The surface in front of us was a hard one to hold. It is built mostly from helices and studded with glutamines, which are flexible, polar and uncharged. Among them lie a few acidic residues and some small greasy patches. A binder here has to satisfy polar groups, bury some hydrophobic surface, and avoid stranding a charge where nothing answers it. The target was a LysR family transcriptional regulator from Streptococcus parasuis, possibly just one domain of it. Proteins of this family bind DNA and control transcription. The binder was a nanobody, a single antibody domain that reaches its target through three loops, CDR1, CDR2 and CDR3.

Every structure here was modelled, and whether an edit strengthened, weakened or left binding alone was decided by computation, not at the bench.

Target: MLQLQQLEQLIAFADQGTLSKAAEVLLISQPSLTRNMQSLEDDLGVQLFQRSKNKLILTETGKYTVQQARNGNLATHSRQSDKDKVHCSKRLGRL
Starting nanobody: QVQLVESGGGLVQAGGTLKLSCAASGSISNFNVLAWYRQAPGKQRELVASIDSFGNTDYADSVKGRFTISKDNAENTLYLRMNSLKPEDTAVYYCKAHRYSMGKATDYWGQGTQVTVSS

Modelled complex:
């Protein structure tokens, strides 16, 4: 089950722009933040991040997920463990 | 506005075991990091152990292998199990909760519980 503070780590990355700055405000190590974000992708069954040279950036799905998390649309429920399931905005928004 | 209350401190002989508890007045799932700090007389407060919202733990080198941090979300309680205690572990132990929400970081502290390890 997703916890609010797990989504807040994703939001912190979006707010701060880099893993280093997000890790600082979260008071966790950058390697821990990286592992946590991979775990979040696995739990949601989507790709939230992509690499662009030496930077990790949000995918379009990642940007949408942040928007929904800021609005409180995801905070109370875990997603199904079916990793083949494609998340759509209406299903995520109805949490 | 969350309150943290530590308990479980006391006097113990070297080599002994204590278990500290930190009861939170609200849901501990609302915190990004929960941690134990300690402060010995004349020293600065130092991090002992931490656990994040994903369950990752971290420990000071001086306590690795002897101390274990854990939490119980249903009971809203953070724990520190301290084995093989040494006189150097004598300190006031503080519970800390770090919340990151809506772009703001906030720290909450307990008032501390004394641990004294006699040789």
């Amino acid at each position: 089950m997703l916890q609010l503070q797990q989504l807040e780590q994703l939001i912190a990355f979006a707010d701060q722009g880099t893993l280093s700055k997000a890790a600082e405000v979260l008071l966790i190590s950058q390697p821990s933040l990286t592992r946590n974000m991979q775990s979040l992708e696995d739990d949601l069954g989507v790709q939230l991040f992509q690499r662009s040279k030496n930077k990790l950036i949000l995918t379009e799905t990642g940007k949408y997920t942040v928007q929904q998390a800021r609005n409180g649309n995801l905070a109370t429920h875990s997603r199904q463990s079916d990793k083949d399931k494609v998340h759509c905005s209406k299903r995520l928004g109805r949490l | 506005q969350v309150q943290l209350v530590e308990s479980g401190g006391g006097l113990v002989q070297a080599g002994g075991t204590l278990k500290l508890s930190c009861a939170a007045s609200g849901s501990i799932s609302n915190f990004n990091v929960l941690a134990w700090y300690r402060q010995a007389p004349g020293k600065q407060r130092e991090l002992v152990a931490s656990i994040d919202s994903f369950g990752n733990t971290d420990y000071a080198d001086s306590v690795k292998g002897r101390f274990t941090i854990s939490k119980d979300n249903a009971e809203n309680t953070l724990y520190l199990r301290m084995n093989s205690l040494k006189p150097e572990d004598t300190a006031v132990y503080y519970c800390k909760a770090h919340r990151y929400s809506m772009g703001k970081a906030t720290d909450y502290w307990g008032q501390g519980t004394q641990v004294t390890v006699s040789s």

Residues were numbered sequentially along each chain. In the starting model, CDR1 met the target mainly through binder Asn32, which hydrogen-bonded to target Gln5, Gln9 and Leu26. In CDR2, Phe54 lay against a mixed patch around target Gln6 and Asn36, flanked by Asp52 and Asn56, which both hydrogen-bonded to Asn36. In CDR3, His98 and Tyr100 covered the greasy area around target Val25 and Leu26. This was the first reference. Each step edited the current reference, which changed only when an edit set was predicted to do better.

## Step 1: Phe31, Phe54 and Asn56

The edits were Phe31 to Tyr in CDR1, with Phe54 to Leu and Asn56 to Ser in CDR2. Phe31 only grazed target Gln5. Phe54 packed against Gln6, Gln9, Asn36, Met37 and Ser39, and Asn56 hydrogen-bonded to Asn36.

The set was strongly disfavored by the calculation, and the reference stayed put. The model could not place the variant reliably, so there were no new contacts to read. Leu is greasy but lacks an aromatic ring, and Ser is shorter than Asn, so either may have weakened CDR2; the step cannot separate them.

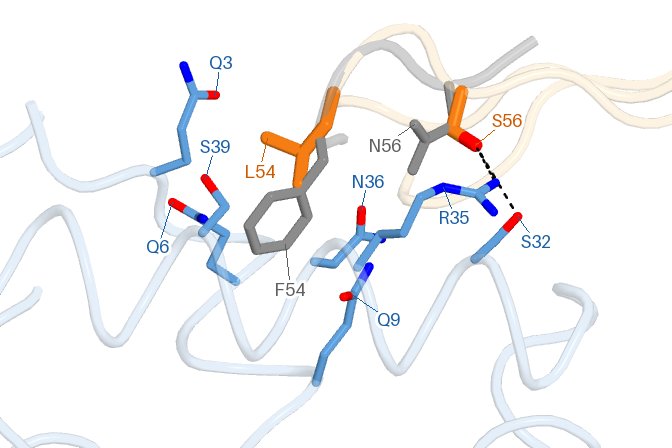
Phe54 to Leu and Asn56 to Ser near target Gln6, Gln9, Asn36 and Ser39, with the old side chains gray, the new ones orange and the target blue. These views use one predicted model apiece and draw its polar contacts as dashes; some don't hold up in repeat predictions, and the text doesn't count them.

## Step 2: Phe54 alone

Here a single edit, Phe54 to Trp, swapped one aromatic side chain for a larger one over the same patch of Gln6, Gln9, Asn36, Met37 and Ser39.

It brought a large predicted loss, and Phe54 was kept. Again no trustworthy placement emerged. Since this edit stood alone, the loss belongs to it. The likely reason is size: Trp is bulkier than Phe, and this patch may not have room for it.

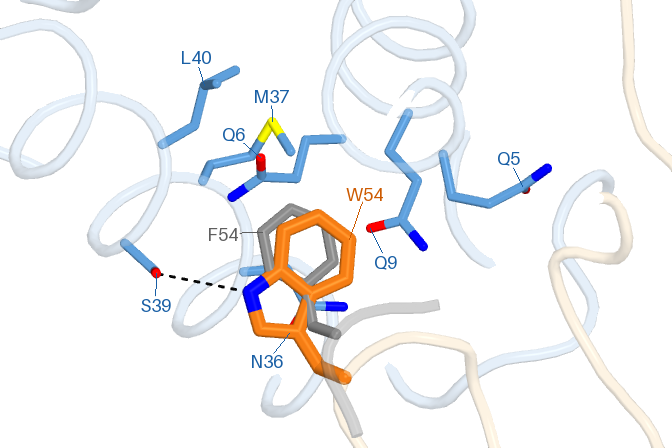
Phe54 to Trp, drawn with target Gln6, Gln9, Asn36, Met37 and Ser39.

## Step 3: Asp107

The next edit was Asp107 to Ser, near the end of CDR3. Asp107 sat at the rim, making only slight contact with target Leu27.

The edit was favored by the calculation, a plain gain, and Ser107 joined the reference. Its contact with Leu27 was as slight as before, so the contacts do not explain the gain. One inference is that a negative charge beside a greasy leucine was a small burden, and that a neutral side chain removed it.

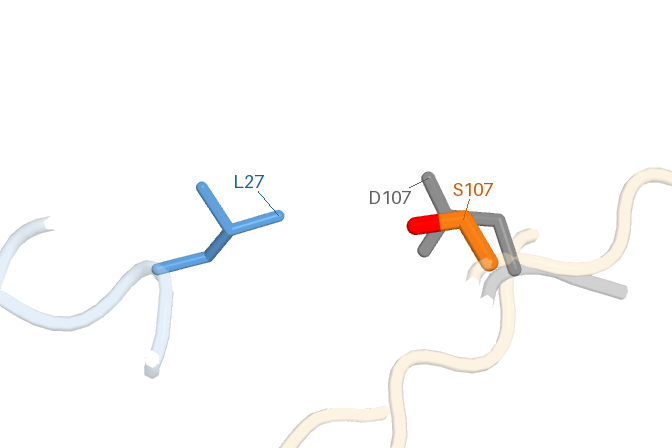
Asp107 to Ser beside target Leu27.

## Step 4: Phe31, His98 and Tyr100

This step combined Phe31 to Thr with two CDR3 edits, His98 to Leu and Tyr100 to Trp. Phe31 still only brushed Gln5. The His98 side chain hydrogen-bonded to the backbone of target Val25 and packed against Leu26 and Leu27. Tyr100 covered Ala12, Val25 and Leu26 while hydrogen-bonding to Asp15.

The modelled interface deteriorated badly, and the reference was unchanged. The variant had no dependable pose. Leu cannot hydrogen-bond through its side chain as His does, which may have cost the link to Val25, but the edits were made together and the blame cannot be assigned.

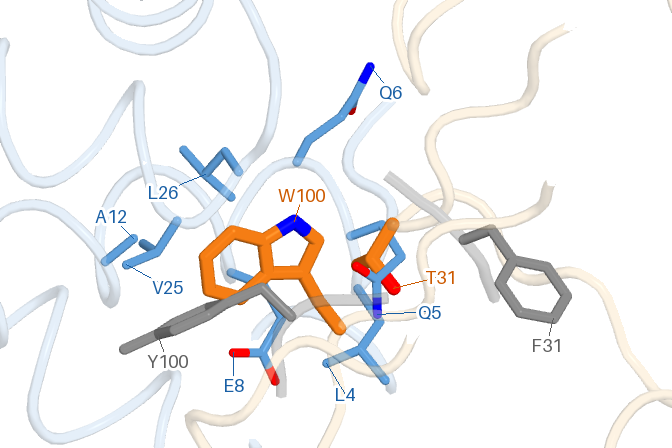
Tyr100 to Trp and Phe31 to Thr laid onto the earlier design's pose, with target Gln5, Ala12, Val25 and Leu26.

## Step 5: Phe54 to the smallest residue

The single edit was Phe54 to Gly. In the current reference, Phe54 also reached target Leu40, in addition to Gln6, Gln9, Asn36, Met37 and Ser39.

This was predicted to be very harmful, and Phe54 stayed. Gly54 kept only a faint touch on Asn36. Nearby, Ser53 lost its hydrogen bonds to Gln6 and Gln9. Val33 picked up packing on target Leu27 and Ile28, and Asn56 on Ser32, but these did not make up the predicted deficit. The simplest inference is that Gly has no side chain with which to cover the patch.

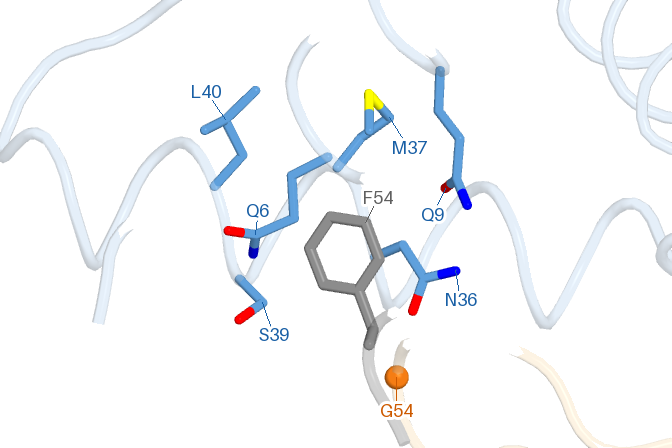
Phe54 to Gly, with target Gln6, Gln9, Asn36, Met37, Ser39 and Leu40.

## Step 6: Asn30, Phe54 and Arg99

Three loops were edited at once: Asn30 to Tyr, Phe54 to Trp and Arg99 to Ile. The backbone of Asn30 hydrogen-bonded to target Gln5, Phe54 covered its usual patch, and Arg99 lightly touched Gln5.

The set gave a predicted loss, clear but less severe than that of Trp54 alone, and it was not carried forward. This time the pose could be read. Trp54 packed on Gln6, Gln9, Asn36 and Ser39 and gained a hydrogen bond to Ser39, but no longer touched Met37 or Leu40. Tyr30 kept only a light touch on Gln5, Ile99 held nothing steadily, and Asn32 and Ser53 lost contacts as well. The bulk of Trp may again have been a poor fit, though the other edits share the uncertainty.

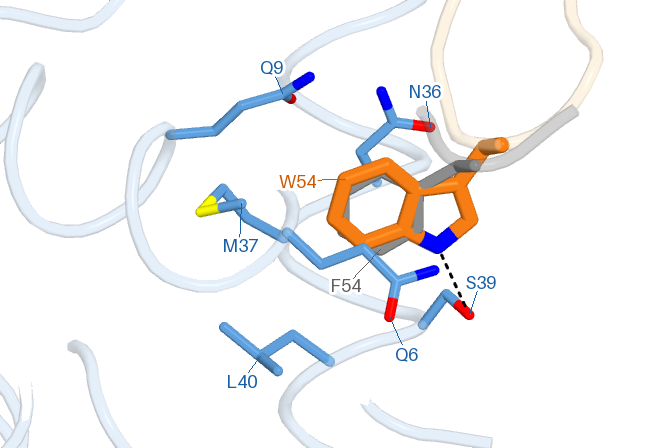
Phe54 to Trp in the combined variant, near target Gln6, Gln9, Asn36, Met37, Ser39 and Leu40.

## Step 7: Phe31, His98 and Tyr100 again

The edits were Phe31 to Thr, His98 to Phe and Tyr100 to Phe. The old contacts were those of step 4: a light touch on Gln5, the His98 bond to the Val25 backbone, and the Tyr100 packing with its bond to Asp15.

The calculation strongly disfavored the set, so all three original residues remained. No pose could be trusted. Phe keeps the ring of Tyr but lacks its hydroxyl, and so cannot hydrogen-bond to Asp15. That may have mattered, although His98 had changed too.

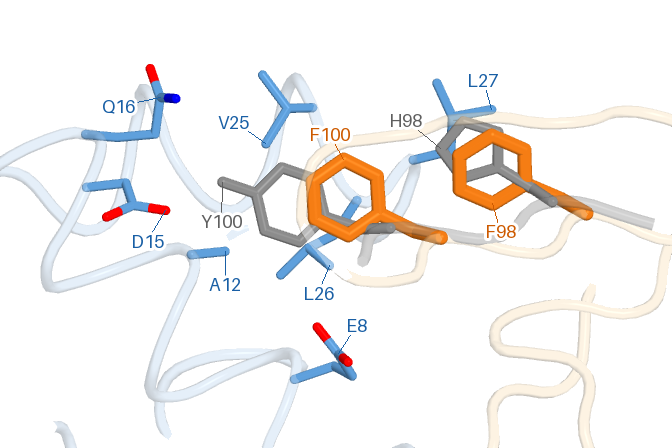
Tyr100 to Phe and His98 to Phe, with target Ala12, Asp15, Val25, Leu26 and Leu27.

## Step 8: Ser29, Asn30 and Ser53

This set was Ser29 to Ala and Asn30 to Lys in CDR1, with Ser53 to Ile in CDR2. Ser29 grazed target Gln5, and the backbone of Asn30 hydrogen-bonded to it. Ser53 packed on Gln5, hydrogen-bonded to Gln9, and made a backbone hydrogen bond to Gln6.

The modelled interface improved, a plain gain, and all three edits entered the reference. Ile53 packed on both Gln5 and Gln6 and kept the backbone bond to Gln6, while the bond to Gln9 was gone. Lys30 lay lightly near Gln5 and Glu8, and Ala29 near Gln3. Elsewhere, Arg99 formed a salt bridge with Glu8, and Phe54 let go of Met37. Ile offers more greasy surface than Ser, and positive charge suits an acidic neighbor; both are plausible reasons, but neither was isolated.

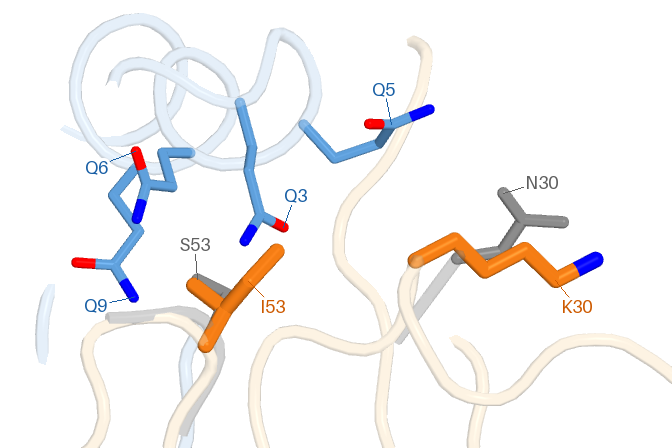
Ser53 to Ile and Asn30 to Lys, near target Gln3, Gln5, Gln6 and Gln9.

## Step 9: Ile53, Phe54 and Asn56

CDR2 took all the edits: Ile53 to Pro, Phe54 to Tyr and Asn56 to Tyr. Ile53 held Gln5 and Gln6, Phe54 covered Gln6, Gln9, Asn36, Ser39 and Leu40, and Asn56 hydrogen-bonded to Asn36.

A large predicted loss followed, and the reference stood. The pose was not reliable. Pro has no backbone N–H to offer as a hydrogen-bond donor and is rigid, so it may have disturbed the loop, but the paired Tyr edits could have contributed just as well.

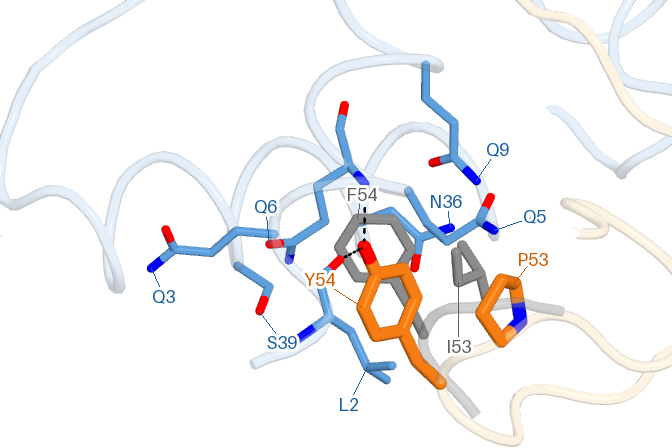
Phe54 to Tyr and Ile53 to Pro, with target Gln5, Gln6, Gln9, Asn36 and Ser39.

## Step 10: Val33, Asp52 and Ser101

The edits were Val33 to Ser, Asp52 to Thr and Ser101 to Leu. Val33 lightly touched target Leu26, Leu27 and Ile28, Asp52 hydrogen-bonded to Asn36, and Ser101 skimmed Glu8.

The set was predicted to be very harmful and was dropped, with no settled pose to inspect. Ser is more polar than Val, a likely mismatch beside greasy residues, but the three changes cannot be told apart.

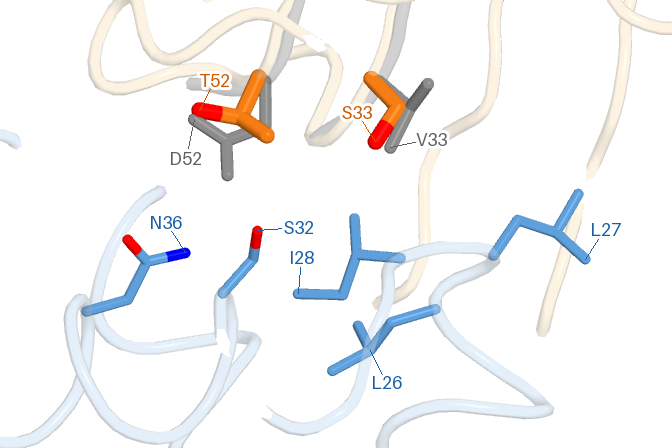
Val33 to Ser and Asp52 to Thr laid onto the earlier design's pose, near target Leu26, Leu27, Ile28 and Asn36.

## Step 11: Lys30, Ile53 and Phe54

Here the edits were Lys30 to Leu, Ile53 to Val and Phe54 to Tyr. Lys30 lay near Gln5 and Glu8, Ile53 packed on Gln5 and Gln6, and Phe54 covered its patch out to Leu40.

The calculation disfavored the set by a wide margin, so none was adopted. Leu30 kept only Gln5. Val53 lost both its packing and its backbone bond to Gln6. Tyr54 gained a hydrogen bond to the backbone of Asn36 but gave up Gln9 and Leu40, and the backbone of Ala29 picked up a bond to Gln5. Val is smaller than Ile, which may explain its shorter reach; how much each edit cost is unknown.

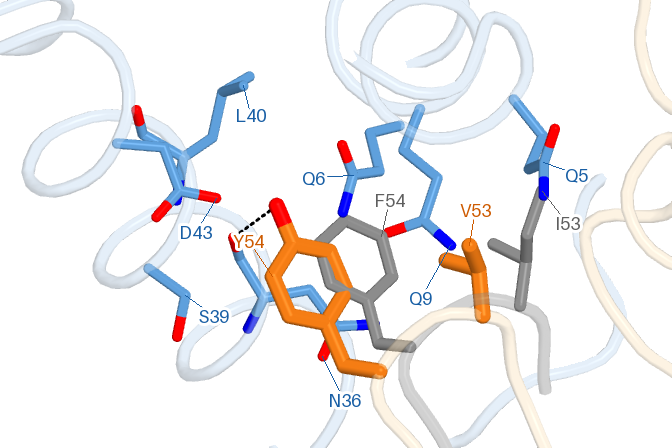
Phe54 to Tyr and Ile53 to Val, with target Gln5, Gln6, Gln9, Asn36, Ser39 and Leu40.

## Step 12: Ile53, Phe54 and Ser107

The edits were Ile53 to Leu, Phe54 to Ile and Ser107 to Trp. The first two residues held the glutamine-rich patch described above, and Ser107 made its slight contact with Leu27.

The modelled interface deteriorated sharply, and the reference did not move. No dependable placement was found. Ile54 is greasy but not aromatic, and Trp107 is far larger than Ser; either could be at fault.

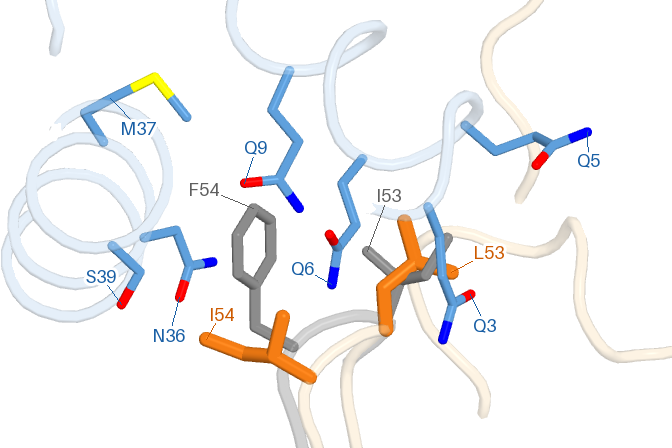
Phe54 to Ile and Ile53 to Leu laid onto the earlier design's pose, near target Gln5, Gln6, Gln9, Asn36 and Ser39.

## Step 13: Ala29, Phe54 and Tyr100

This step brought Ala29 to Leu, Phe54 to Asp and Tyr100 to His. Ala29 barely met Gln3, and Phe54 covered its patch. Tyr100 now packed on Ile11, Ala12, Asp15, Val25 and Leu26, with its hydrogen bond to Asp15.

It was a large predicted loss, and the edits were set aside. The pose was again uncertain. Asp54 puts a charge where a greasy ring had been, a probable liability, though Tyr100 was altered at the same time.

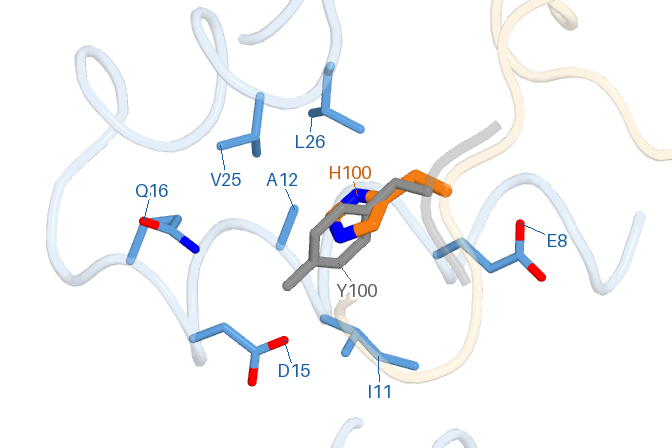
Tyr100 to His laid onto the earlier design's pose, with target Ile11, Ala12, Asp15, Val25 and Leu26.

## Step 14: Asp52, Arg99 and Tyr100

The edits were Asp52 to Leu, Arg99 to Lys and Tyr100 to Gly. Asp52 hydrogen-bonded to Asn36, Arg99 formed the salt bridge with Glu8, and Tyr100 covered the greasy patch and held Asp15.

The calculation came out heavily against the set, and the reference was kept. No pose could be relied on. Gly100 has no side chain to replace the aromatic packing, which is one likely cause among three possible ones.

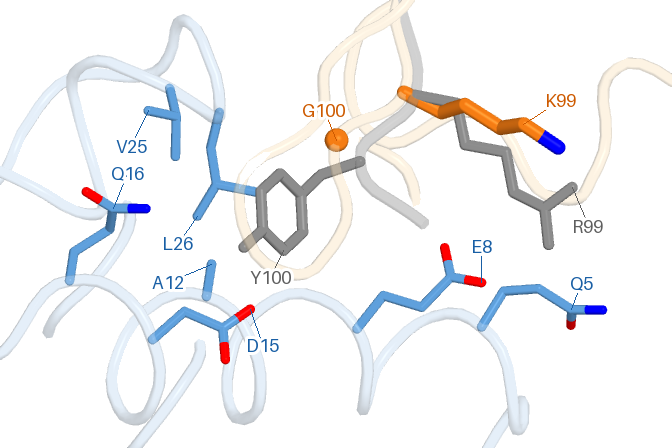
Tyr100 to Gly and Arg99 to Lys laid onto the earlier design's pose, near target Glu8, Ala12, Asp15, Val25 and Leu26.

## Step 15: Gly103

The single edit was Gly103 to Lys in CDR3, where Gly103 only skimmed target Asp15.

It was predicted to be very harmful, and Gly103 remained. Lys103 did pack on Asp15, an oppositely charged partner, while Tyr100 lost its contact with Ile11. That small change does not account for so large a loss, and the contacts leave it largely unexplained.

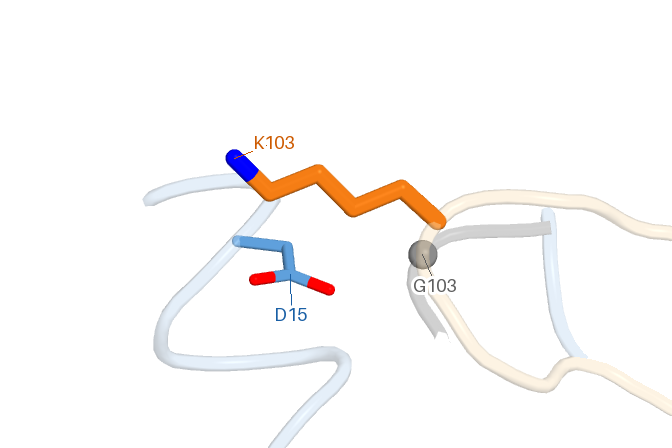
Gly103 to Lys beside target Asp15.

## Step 16: Asn56

The edit was Asn56 to Asp, alone. Asn56 hydrogen-bonded to target Asn36.

A large predicted loss resulted, and Asn56 stayed. The model gave no firm pose. Asp is almost the same size as Asn but carries a negative charge in place of a neutral amide, so the amide itself probably matters here.

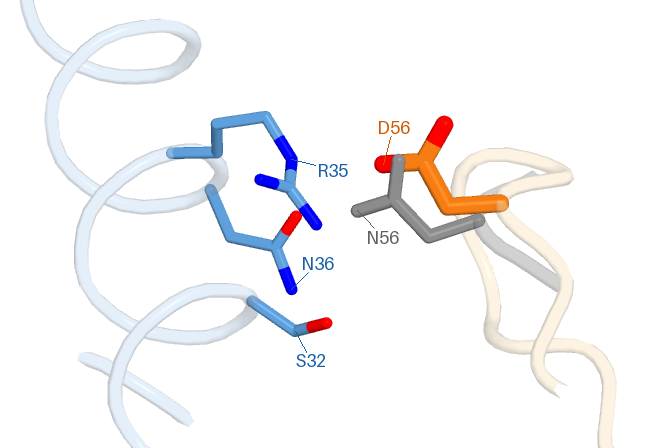
Asn56 to Asp laid onto the earlier design's pose, with target Ser32, Arg35 and Asn36.

## Where the design ended

The best design overall was the reference set at step 8. It carried Ser29 to Ala, Asn30 to Lys, Ser53 to Ile and Asp107 to Ser, and together these gave a large predicted gain over the start.

Final nanobody: QVQLVESGGGLVQAGGTLKLSCAASGSIAKFNVLAWYRQAPGKQRELVASIDIFGNTDYADSVKGRFTISKDNAENTLYLRMNSLKPEDTAVYYCKAHRYSMGKATSYWGQGTQVTVSS

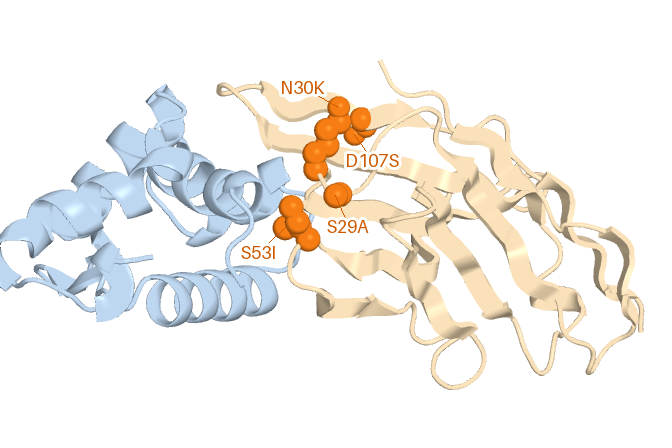
The whole final complex, with the target pale blue, the binder pale orange and the side chains that differ from the start as orange spheres.

## What this target wants from a binder

The predictions favor an aromatic side chain of Phe's size at position 54, lying over target Gln6, Gln9, Asn36, Ser39 and Leu40. Trp and Gly each failed there alone. Leu, Tyr, Ile and Asp failed only in company, so the case against them is weaker. Beside it, Asn56 should keep its amide for target Asn36: Asp was disfavored alone, Ser and Tyr within sets. Asp52 also bonds to Asn36, and both sets that replaced it lost.

At position 53, a greasy Ile over target Gln5 and Gln6 came in with a favored set, while Pro, Val and Leu appeared only in disfavored ones. In CDR3, the predictions favor keeping Tyr100, which joins greasy packing to a hydrogen bond with Asp15, and His98, which bonds to the Val25 backbone. Every set that changed either one lost, but neither was tested alone. Arg99 suits acidic Glu8, with the same caution.

At the rim, small and neutral looks safest: Ser107 was favored over Asp, and Gly103 over Lys. What to avoid, then, is bulk or lost cover at position 54, a charge at position 56, and a long side chain at position 103, even one whose charge seems to match.